Mutating a minibinder against a class III aminotransferase fold

A lone arginine stands among the mostly nonpolar residues of the target site, which is assembled from helices, strands and loops. The target is a bacterial pyridoxal phosphate-dependent enzyme of the aminotransferase class III fold, possibly a single domain of it, and the binder is a helical protein of 71 residues. Every structure and binding effect here is computed, not measured.

Target sequence: MDSVHVGGIGGTFGGNPVACAAALSVLDIMEDEKLPQRAIQIGEKINTMVKGIMNSCPWISGIRGLGAMQGIVIIDKDHEPDKEHTSRIHQYALENGLIMITAGTDGNVIRTLMPLTIRDNELDQSLEILSNALRVP

Starting binder: SRYAEALRKALEEVEGDENAEIVVRMAQRDLEEGKDPKAVIYTLLEYIAYMAEEGEYELAEAVLDILRENL

A model of the two together, with the target as the first chain:
Amino acid sequence: MDSVHVGGIGGTFGGNPVACAAALSVLDIMEDEKLPQRAIQIGEKINTMVKGIMNSCPWISGIRGLGAMQGIVIIDKDHEPDKEHTSRIHQYALENGLIMITAGTDGNVIRTLMPLTIRDNELDQSLEILSNALRVP
Amino acid sequence: SRYAEALRKALEEVEGDENAEIVVRMAQRDLEEGKDPKAVIYTLLEYIAYMAEEGEYELAEAVLDILRENL
Repeated sequence: MDSVHVGGIGGTFGGNPVACAAALSVLDIMEDEKLPQRAIQIGEKINTMVKGIMNSCPWISGIRGLGAMQGIVIIDKDHEPDKEHTSRIHQYALENGLIMITAGTDGNVIRTLMPLTIRDNELDQSLEILSNALRVP
Repeated sequence: SRYAEALRKALEEVEGDENAEIVVRMAQRDLEEGKDPKAVIYTLLEYIAYMAEEGEYELAEAVLDILRENL
């Protein structure tokens, strides 16, 4: 029995590596190989910021993702998915100009959408907004 | 351009899926602002991979096919 879980420990891709390979194969028609490197750089910055605040934000269960599209998992004091807290974080970010989406079967994942075209100063500003949003109690 | 056409078709395909609409509309806005089209499409490709990871295979394949057919 296969399942796909965003943010799960050791979670296996839901048994469809062909879909991932197919999505990546479209990139072979693009001529600029810097794009994967930029996506990795953006994702690393997001990960570093989030991991740096996890000790003071116990509702952050973890972070995981592909390139610039990282998922941040939000839980309550009983370690259950916290959809309402996720919504407060998302709304704060939106009100401050950072567009993200909420995801996960329980609605408790913040999914980042930093475009690869983002400039470094814009990325730093977005990370500041995201950090403040994640601290919303 | 063929990028704008691909994104227009992708938006029609994802109609009704709030998150996918947000991602495609962001791509359209970036393209209209003159951003590098390949970078714009790459962000959408990351979202397609995410949809597949979440089990949304039919939608992920449909959007991917639109990109392959138009780009």

At the start, the binder's helix 2 lies against target Ile99, Ile101 and Leu113, and its Asn19 hydrogen-bonds to the backbone of target Thr102. Helix 3 runs across the site, with binder Tyr42 near target Leu35 and Leu116, and binder Tyr50 against the arginine, Arg111. Helix 4 meets target Ala22 and Val26. A script chooses the mutations, and each design is built on and compared with the reference, the best design so far.

1. Swapped into the starting binder, M26E/D30L/T43Q is predicted to boost binding. In helix 3, Thr43 hydrogen-bonds to the backbone of target Leu116, whereas the longer Gln43 also reaches the backbones of Leu113 and Met114. An amide suits such a loop, whose exposed backbone offers polar partners. In helix 2, Leu30 settles on target Pro115, which Asp30 only grazes, and Glu26 keeps target Ile99 but gives up Leu113. The pose also shifts, so the gain cannot be assigned to one mutation. This design becomes the reference.

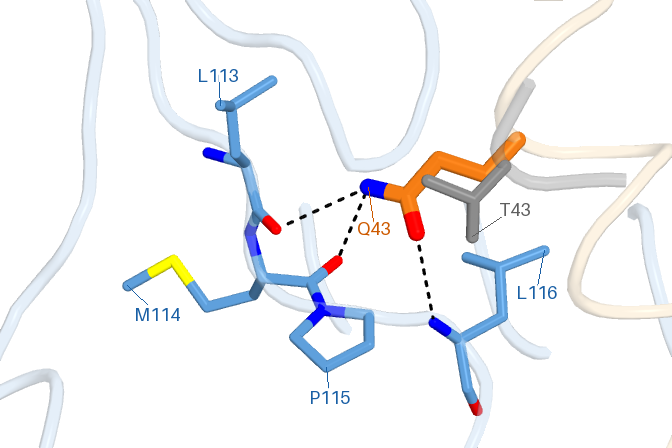
T43Q beside target Leu113, Met114, Pro115 and Leu116, with the old side chain gray, the new one orange and target residues blue. In every panel, a dashed line is a polar contact in that particular model; the text goes by what most predictions agree on, which may be fewer bonds.

2. The E15R/L64A variant is expected to engage the target more strongly than the reference does. Loop position 15 makes no lasting target contact as either Glu or Arg. In helix 4, Ala64 touches target Ala22 just as Leu64 does, and a smaller side chain may let the helices sit together more comfortably. Binder Lys38 gains target Ile29, while Gln43 loses its bond to target Leu116. These contacts do not clearly explain the gain. Both mutations are carried forward.

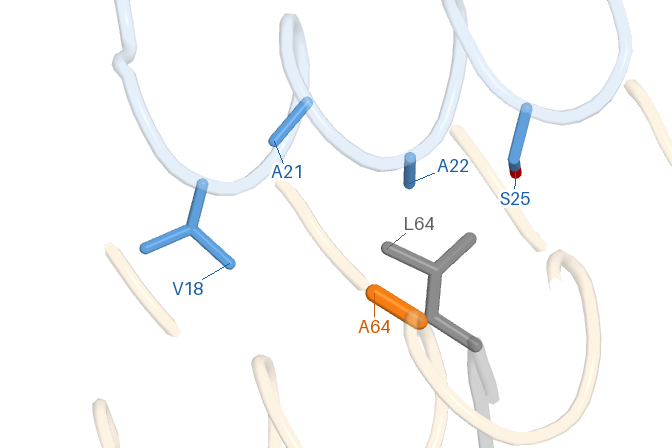
L64A with target Val18, Ala21, Ala22 and Ser25.

3. Predicted affinity for A49L/D65N: essentially unaltered. Ala49, in helix 3, only skims target Phe13, Ala19 and Leu66, while Leu49 makes firm contact with Phe13, Ala23 and Leu66. Position 65, in helix 4, stays clear of the target. The nonpolar patch evidently has room for leucine, but filling it brings no net benefit. The reference stands.

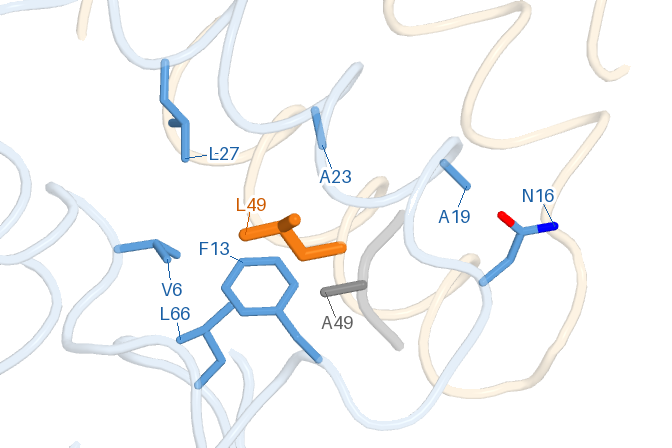
A49L among target residues including Phe13, Ala19, Ala23 and Leu66.

4. Per the model, I22L/Y42M impairs recognition of the target. Binder Tyr42 spreads over target Phe13, Ile29, Met30, Leu35, Pro36 and Leu116. Met42 keeps Met30, Leu35 and Leu116 and lets the rest go. In helix 2, Leu22 retains target Ile101 and adds Ile99. The likelier cause is the loss of the broad ring, which a slender chain cannot replace, although the mutations are not separated. Neither is kept.

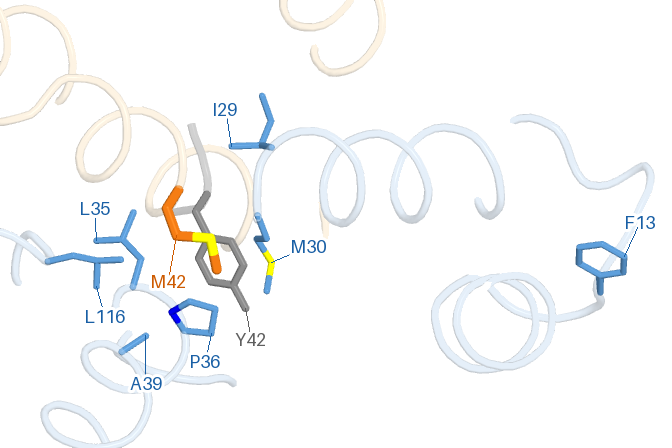
Y42M with target Phe13, Ile29, Met30, Leu35, Pro36 and Leu116.

5. Y42L/A49W renders the binder far less potent in predicted binding. Leu42 retreats to the same target residues as Met42, again losing Phe13, Ile29 and Pro36. Trp49 presses against target Phe13, Ala19 and Leu66, where alanine hardly reaches. The steeper fall could mean that the indole is too bulky, or that leucine is a poorer stand-in for tyrosine than methionine is. The pair is dropped.

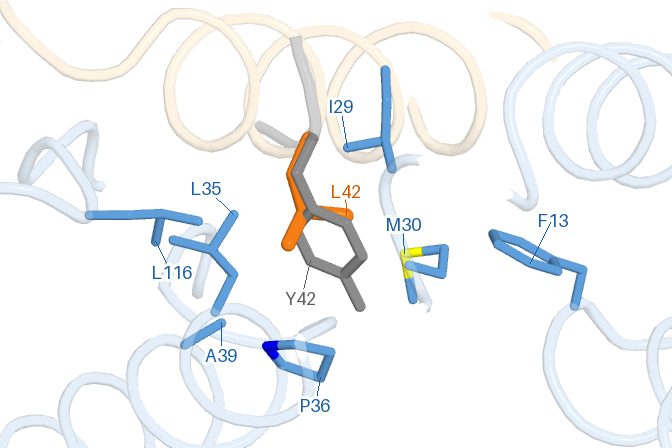
Y42L with target Phe13, Ile29, Met30, Leu35, Pro36 and Leu116.

6. Introduced into the reference, E46L is predicted to weaken binding. Glu46, in helix 3, rests against target Leu66, whereas Leu46 only brushes Ala39, Leu66 and Met69. Binder Tyr42 also loses target Ile29, and new contacts from binder Tyr47 and Tyr57 do not compensate. The surroundings are largely nonpolar, but leucine apparently fails to seat in them, so hydrophobicity alone is not enough. Glu46 stays.

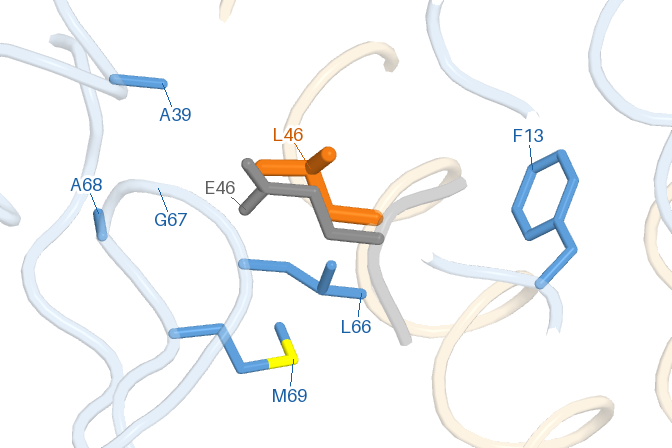
E46L near target Ala39, Leu66, Ala68 and Met69.

7. The A49G variant is modelled as engaging the target less strongly than the reference does. Gly49 lies loosely near target Thr12, Phe13 and Leu66, and Ala49 has only light contacts to lose. Since enlarging this residue to leucine changes little, the cost may lie within the binder, as glycine tends to destabilize a helix. Ala49 is retained.

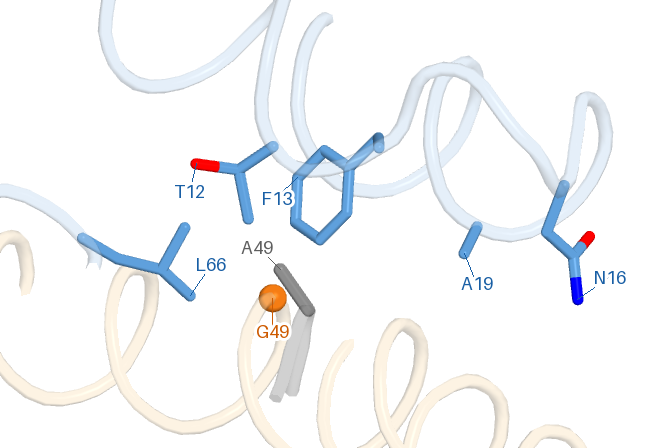
A49G near target Thr12, Phe13, Ala19 and Leu66.

8. Predicted affinity for Y42Q/Y47E: severely compromised. The model finds no reliable placement for the binder, so new contacts cannot be read. In the reference, Tyr42 covers the nonpolar cluster around target Leu35 and Leu116, and Tyr47 leans on target Met69. Replacing both rings with an amide and a carboxylate plausibly strips helix 3 of much of its hydrophobic grip. The design is set aside.

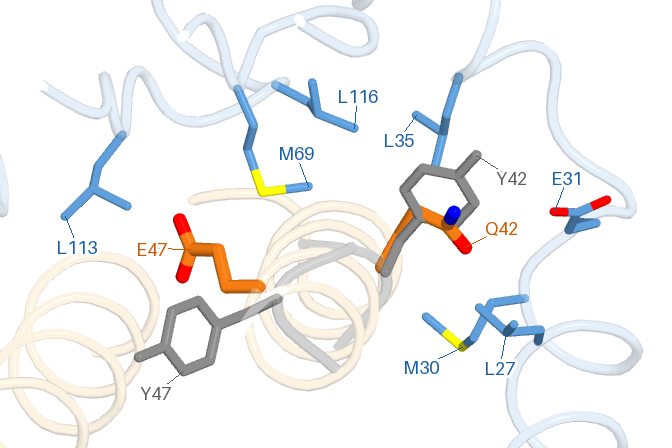
Y42Q/Y47E with target residues including Met30, Leu35, Met69 and Leu116.

9. Per the model, Y42I/Q43M/A64R greatly impairs recognition, and the binding mode is again unresolved. Ile42 lacks the tyrosine ring, Met43 cannot supply the hydrogen bonds that Gln43 makes to the backbone of target Leu113 and Met114, and Arg64 puts a long charged chain where alanine meets target Ala22. Any of these could be responsible, and none is kept.

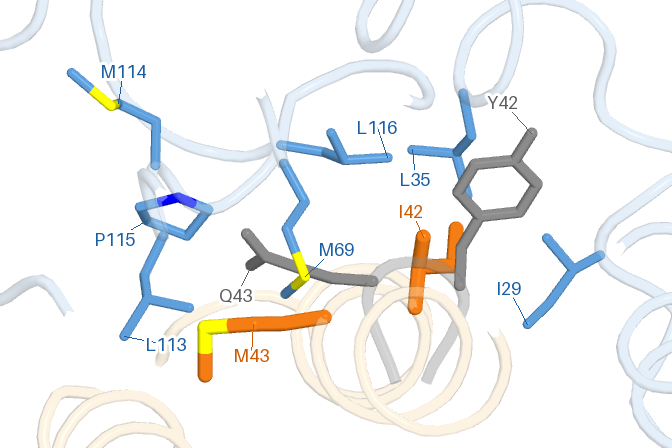
Y42I/Q43M with target Ile29, Leu35, Met69 and the loop from Leu113 to Leu116.

10. Y50V/A52V renders the binder more potent in predicted binding. Both mutations lie in helix 3. Val50 keeps the contact that Tyr50 makes with target Arg111 and adds Met69. Val52 gives up the hold of Ala52 on target Val18 and only skirts Thr12, Asn16 and Ala19. Nearby, binder Glu54 forms a salt bridge with Arg111, and Gln43 gains target Met69. Removing the ring may open the way for the charge pair, though neither valine is tested alone. This design is the new reference.

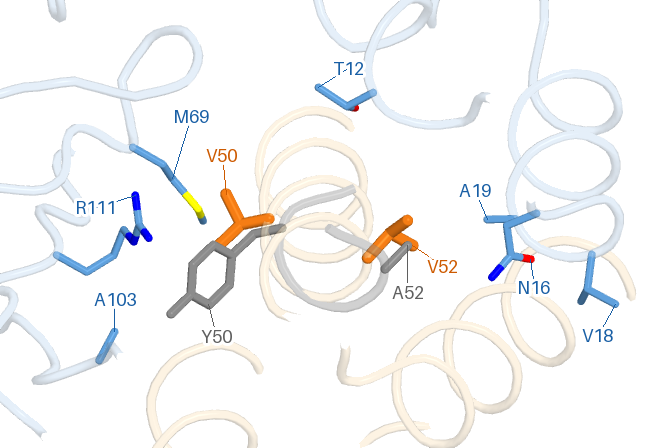
Y50V/A52V with target residues including Thr12, Val18, Met69 and Arg111.

11. Placed in the reference, E53N/R68N does not appreciably alter predicted binding. In helix 3, Asn53 loses the contact of Glu53 with target Thr12. In helix 4, Asn68 stays against target Ser25, as Arg68 does, and adds a hydrogen bond to it. Binder Glu46 and Ala49 slip from target Met69 and Phe13, respectively. Gains and losses may cancel, or all may be minor. The reference is unchanged.

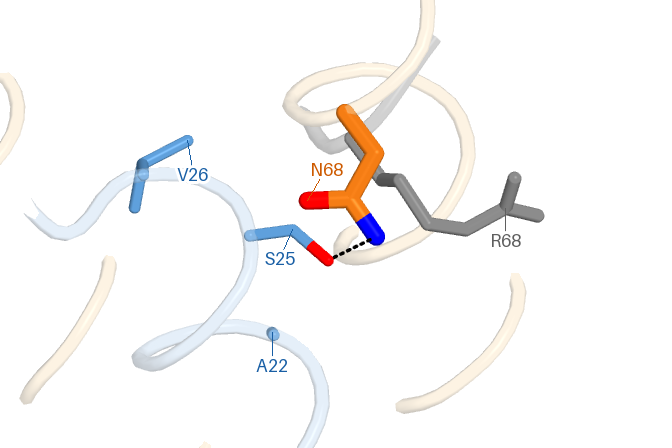
R68N beside target Ala22, Ser25 and Val26.

12. The D65N variant is expected to engage the target about as strongly as the reference does. Binder Asp65 has no persistent partner on the target, and Asn65 comes only fleetingly near Val18. As in design 3, the charge at this peripheral position seems to matter little. Asp65 remains.

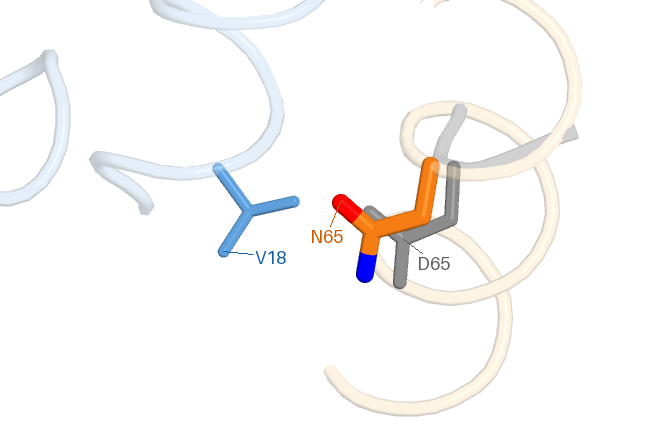
D65N near target Val18.

13. Predicted affinity for N19Y/E46F/R68F: heavily compromised. No dependable bound arrangement emerges. In the reference, binder Asn19 touches target Ile101 and hydrogen-bonds to the backbone of Thr102, Glu46 meets target Ile9 and Met69, and Arg68 meets target Ser25. Aromatic rings on three helices at once may crowd the interface, and the Asn19 amide is lost as well, but the causes cannot be told apart. All three mutations are discarded.

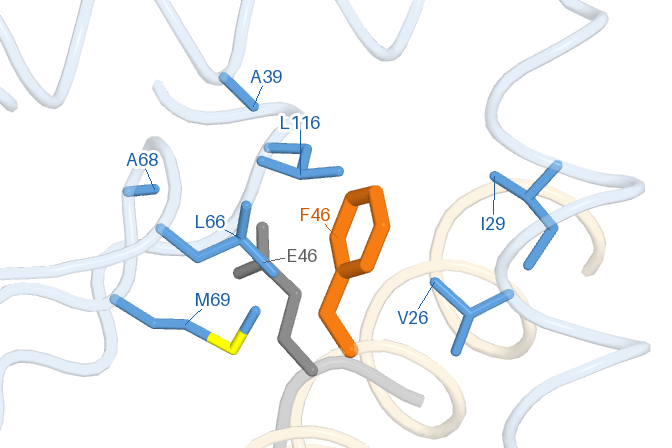
E46F with target residues including Ala39, Leu66, Ala68 and Met69.

14. Per the model, I48Q/E53D leaves recognition largely intact. In helix 3, Gln48 drops the contact of Ile48 with target Phe13 and merely grazes Val18, while the shorter Asp53 no longer reaches target Thr12. A few other contacts fade, and the backbone of binder Leu71 gains a hydrogen bond to target Ser25. Together with design 11, this suggests that the Thr12 contact is dispensable. The mutations are not adopted.

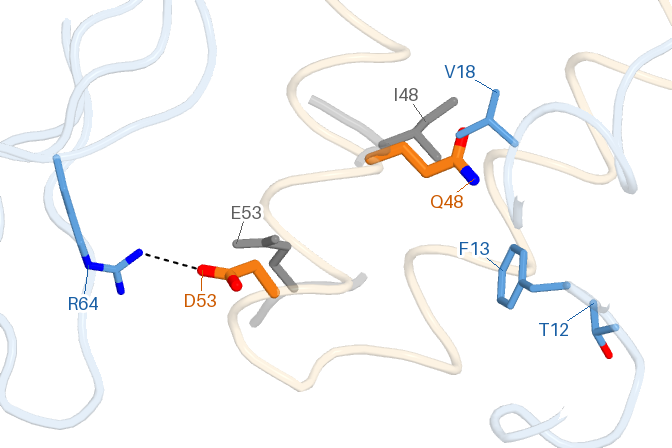
I48Q/E53D with target Thr12, Phe13, Val18 and Arg64.

15. A49L renders the binder neither more nor less potent, by prediction. Ala49 touches target Phe13 in the current reference, and Leu49 extends to Ile9 and Leu66 as well. With the mutation now isolated, the lesson of design 3 holds: more nonpolar contact here does not translate into a better design. Ala49 stays.

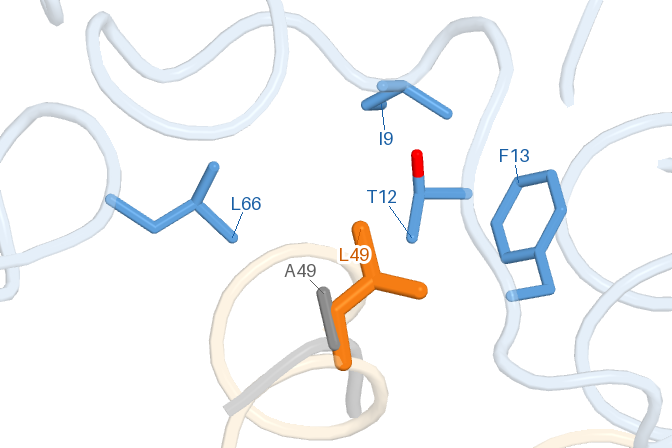
A49L with target Ile9, Thr12, Phe13 and Leu66.

16. Swapped into the reference, E26N/Q43K is predicted to impair binding sharply. Asn26 only just reaches target Ile99, on which Glu26 rests. Lys43 keeps target Met69 and the backbone bond to Met114 but loses the one to Leu113. A newly made bond from binder Glu46 to the backbone of target Ala68 does not rescue the design. Partly burying a positive charge against this nonpolar loop could be costly, though Asn26 may share the blame. Neither mutation is carried forward.

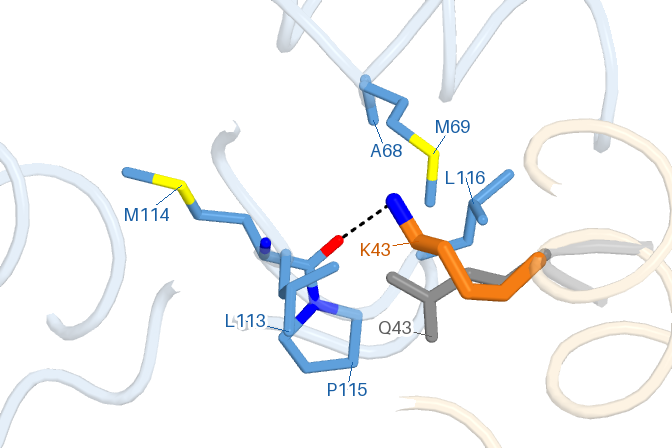
Q43K with target Ala68, Met69 and the loop from Leu113 to Leu116.

17. The Q43E variant is computed to engage the target about as strongly as the reference does. Glu43 trades the bonds of Gln43 to the backbone of target Leu113 and Met114 for one to Leu116, and it lies against Met69, Pro115 and Leu116. Binder Glu46 again bonds to the backbone of target Ala68. The Leu113 bond is thus not essential, and a carboxylate, able to accept a bond from a backbone NH, appears to serve as well as the amide. Gln43 is kept.

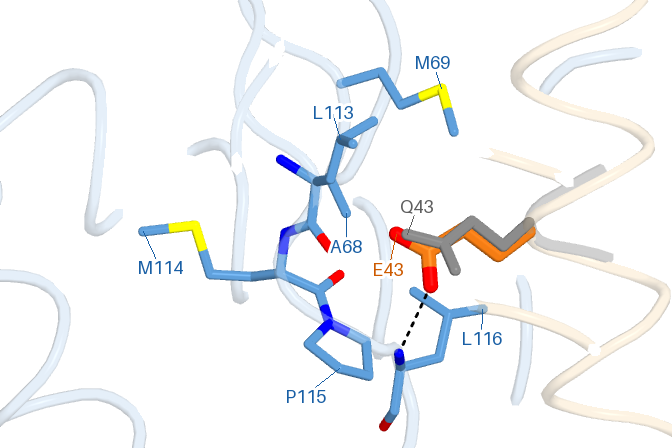
Q43E with target Ala68, Met69 and the loop from Leu113 to Leu116.

18. Predicted affinity for E54W/R68Q: compromised. Trp54 lies on target Gly104 and forfeits the salt bridge between Glu54 and target Arg111. Gln68 maintains the contact with target Ser25. Because a similar amide at position 68 is tolerated in design 11, the lost charge pair is the more probable cause. The reference stands.

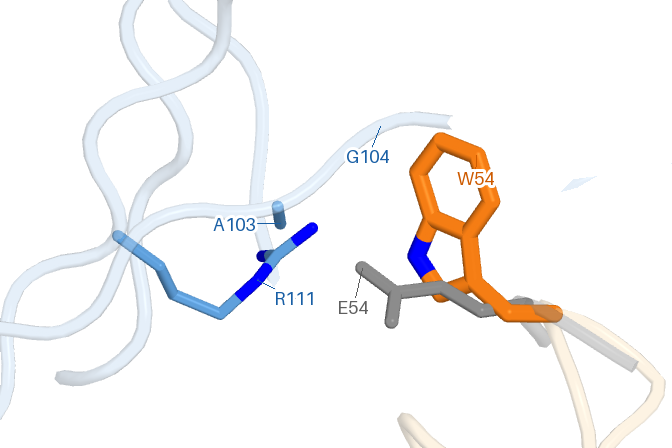
E54W with target Ala103, Gly104 and Arg111.

19. Per the model, E46I enhances recognition of the target. Glu46 touches target Ile9 and Met69, whereas Ile46 nestles against Leu66 and Met69. Binder Gln43 gains contact with target Leu116 while losing its bond to Leu113. Isoleucine removes a charge from a nonpolar spot, and its branch close to the backbone may fill space that leucine misses in design 6. That design predates Y50V/A52V, however, so the changed surroundings could matter as much as shape. The mutation is kept.

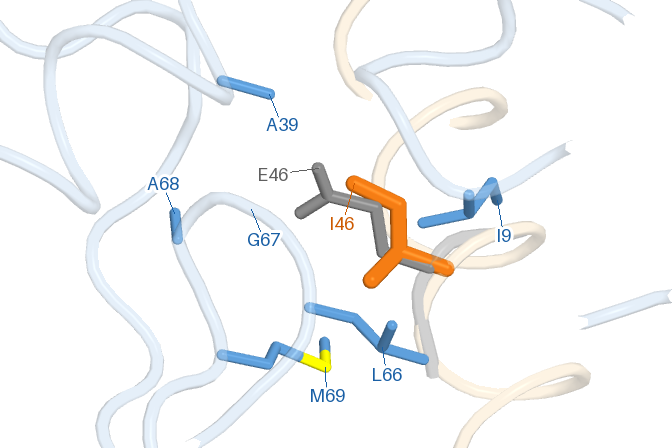
E46I with target Ile9, Ala39, Leu66 and Met69.

Design 19 is the best overall. It carries E15R/M26E/D30L/T43Q/E46I/Y50V/A52V/L64A and is predicted to bind far better than the starting binder, with a confidently modelled interface.

Final binder: SRYAEALRKALEEVRGDENAEIVVREAQRLLEEGKDPKAVIYQLLIYIAVMVEEGEYELAEAVADILRENL

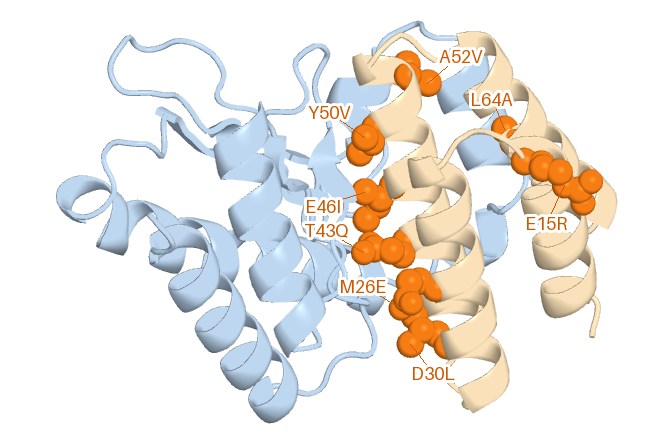
The final complex, with the target pale blue, the binder pale orange and side chains that differ from the start shown as orange spheres.

The predictions favor a binder whose helix 3 carries the interface. They favor tyrosine at position 42, which in the final model covers target Val6, Leu35, Pro36 and Leu116 and hydrogen-bonds to the Val6 backbone. Every design replacing it fares worse, although each also has other mutations. Position 43 suits glutamine or glutamate, bonded to the backbone of the target loop from Leu113 to Leu116. Compact nonpolar residues suit the area around target Met69, with isoleucine at 46 and valine at 50 alongside binder Tyr47, and an acid at 54 complements target Arg111.

On the flanks, the favored design has binder Asn19 on the backbone of target Thr102, Glu26 on target Ile99, Leu30 on target Pro115 and a small Ala64 against target Ala22, though none is tested alone. Binder position 49 accepts alanine or leucine, and positions 48, 53, 65 and 68 appear tolerant of polar replacements. Binder Asp36 sits near target Asp32, a like-charge pairing that remains unexplored.

The predictions disfavor glycine at binder position 49 and, in the background tested, leucine at 46. Less certainly, because they come from combined mutations, they also argue against lysine at 43, tryptophan at 49, removing the acid at 54 and crowding the interface with several new aromatic rings.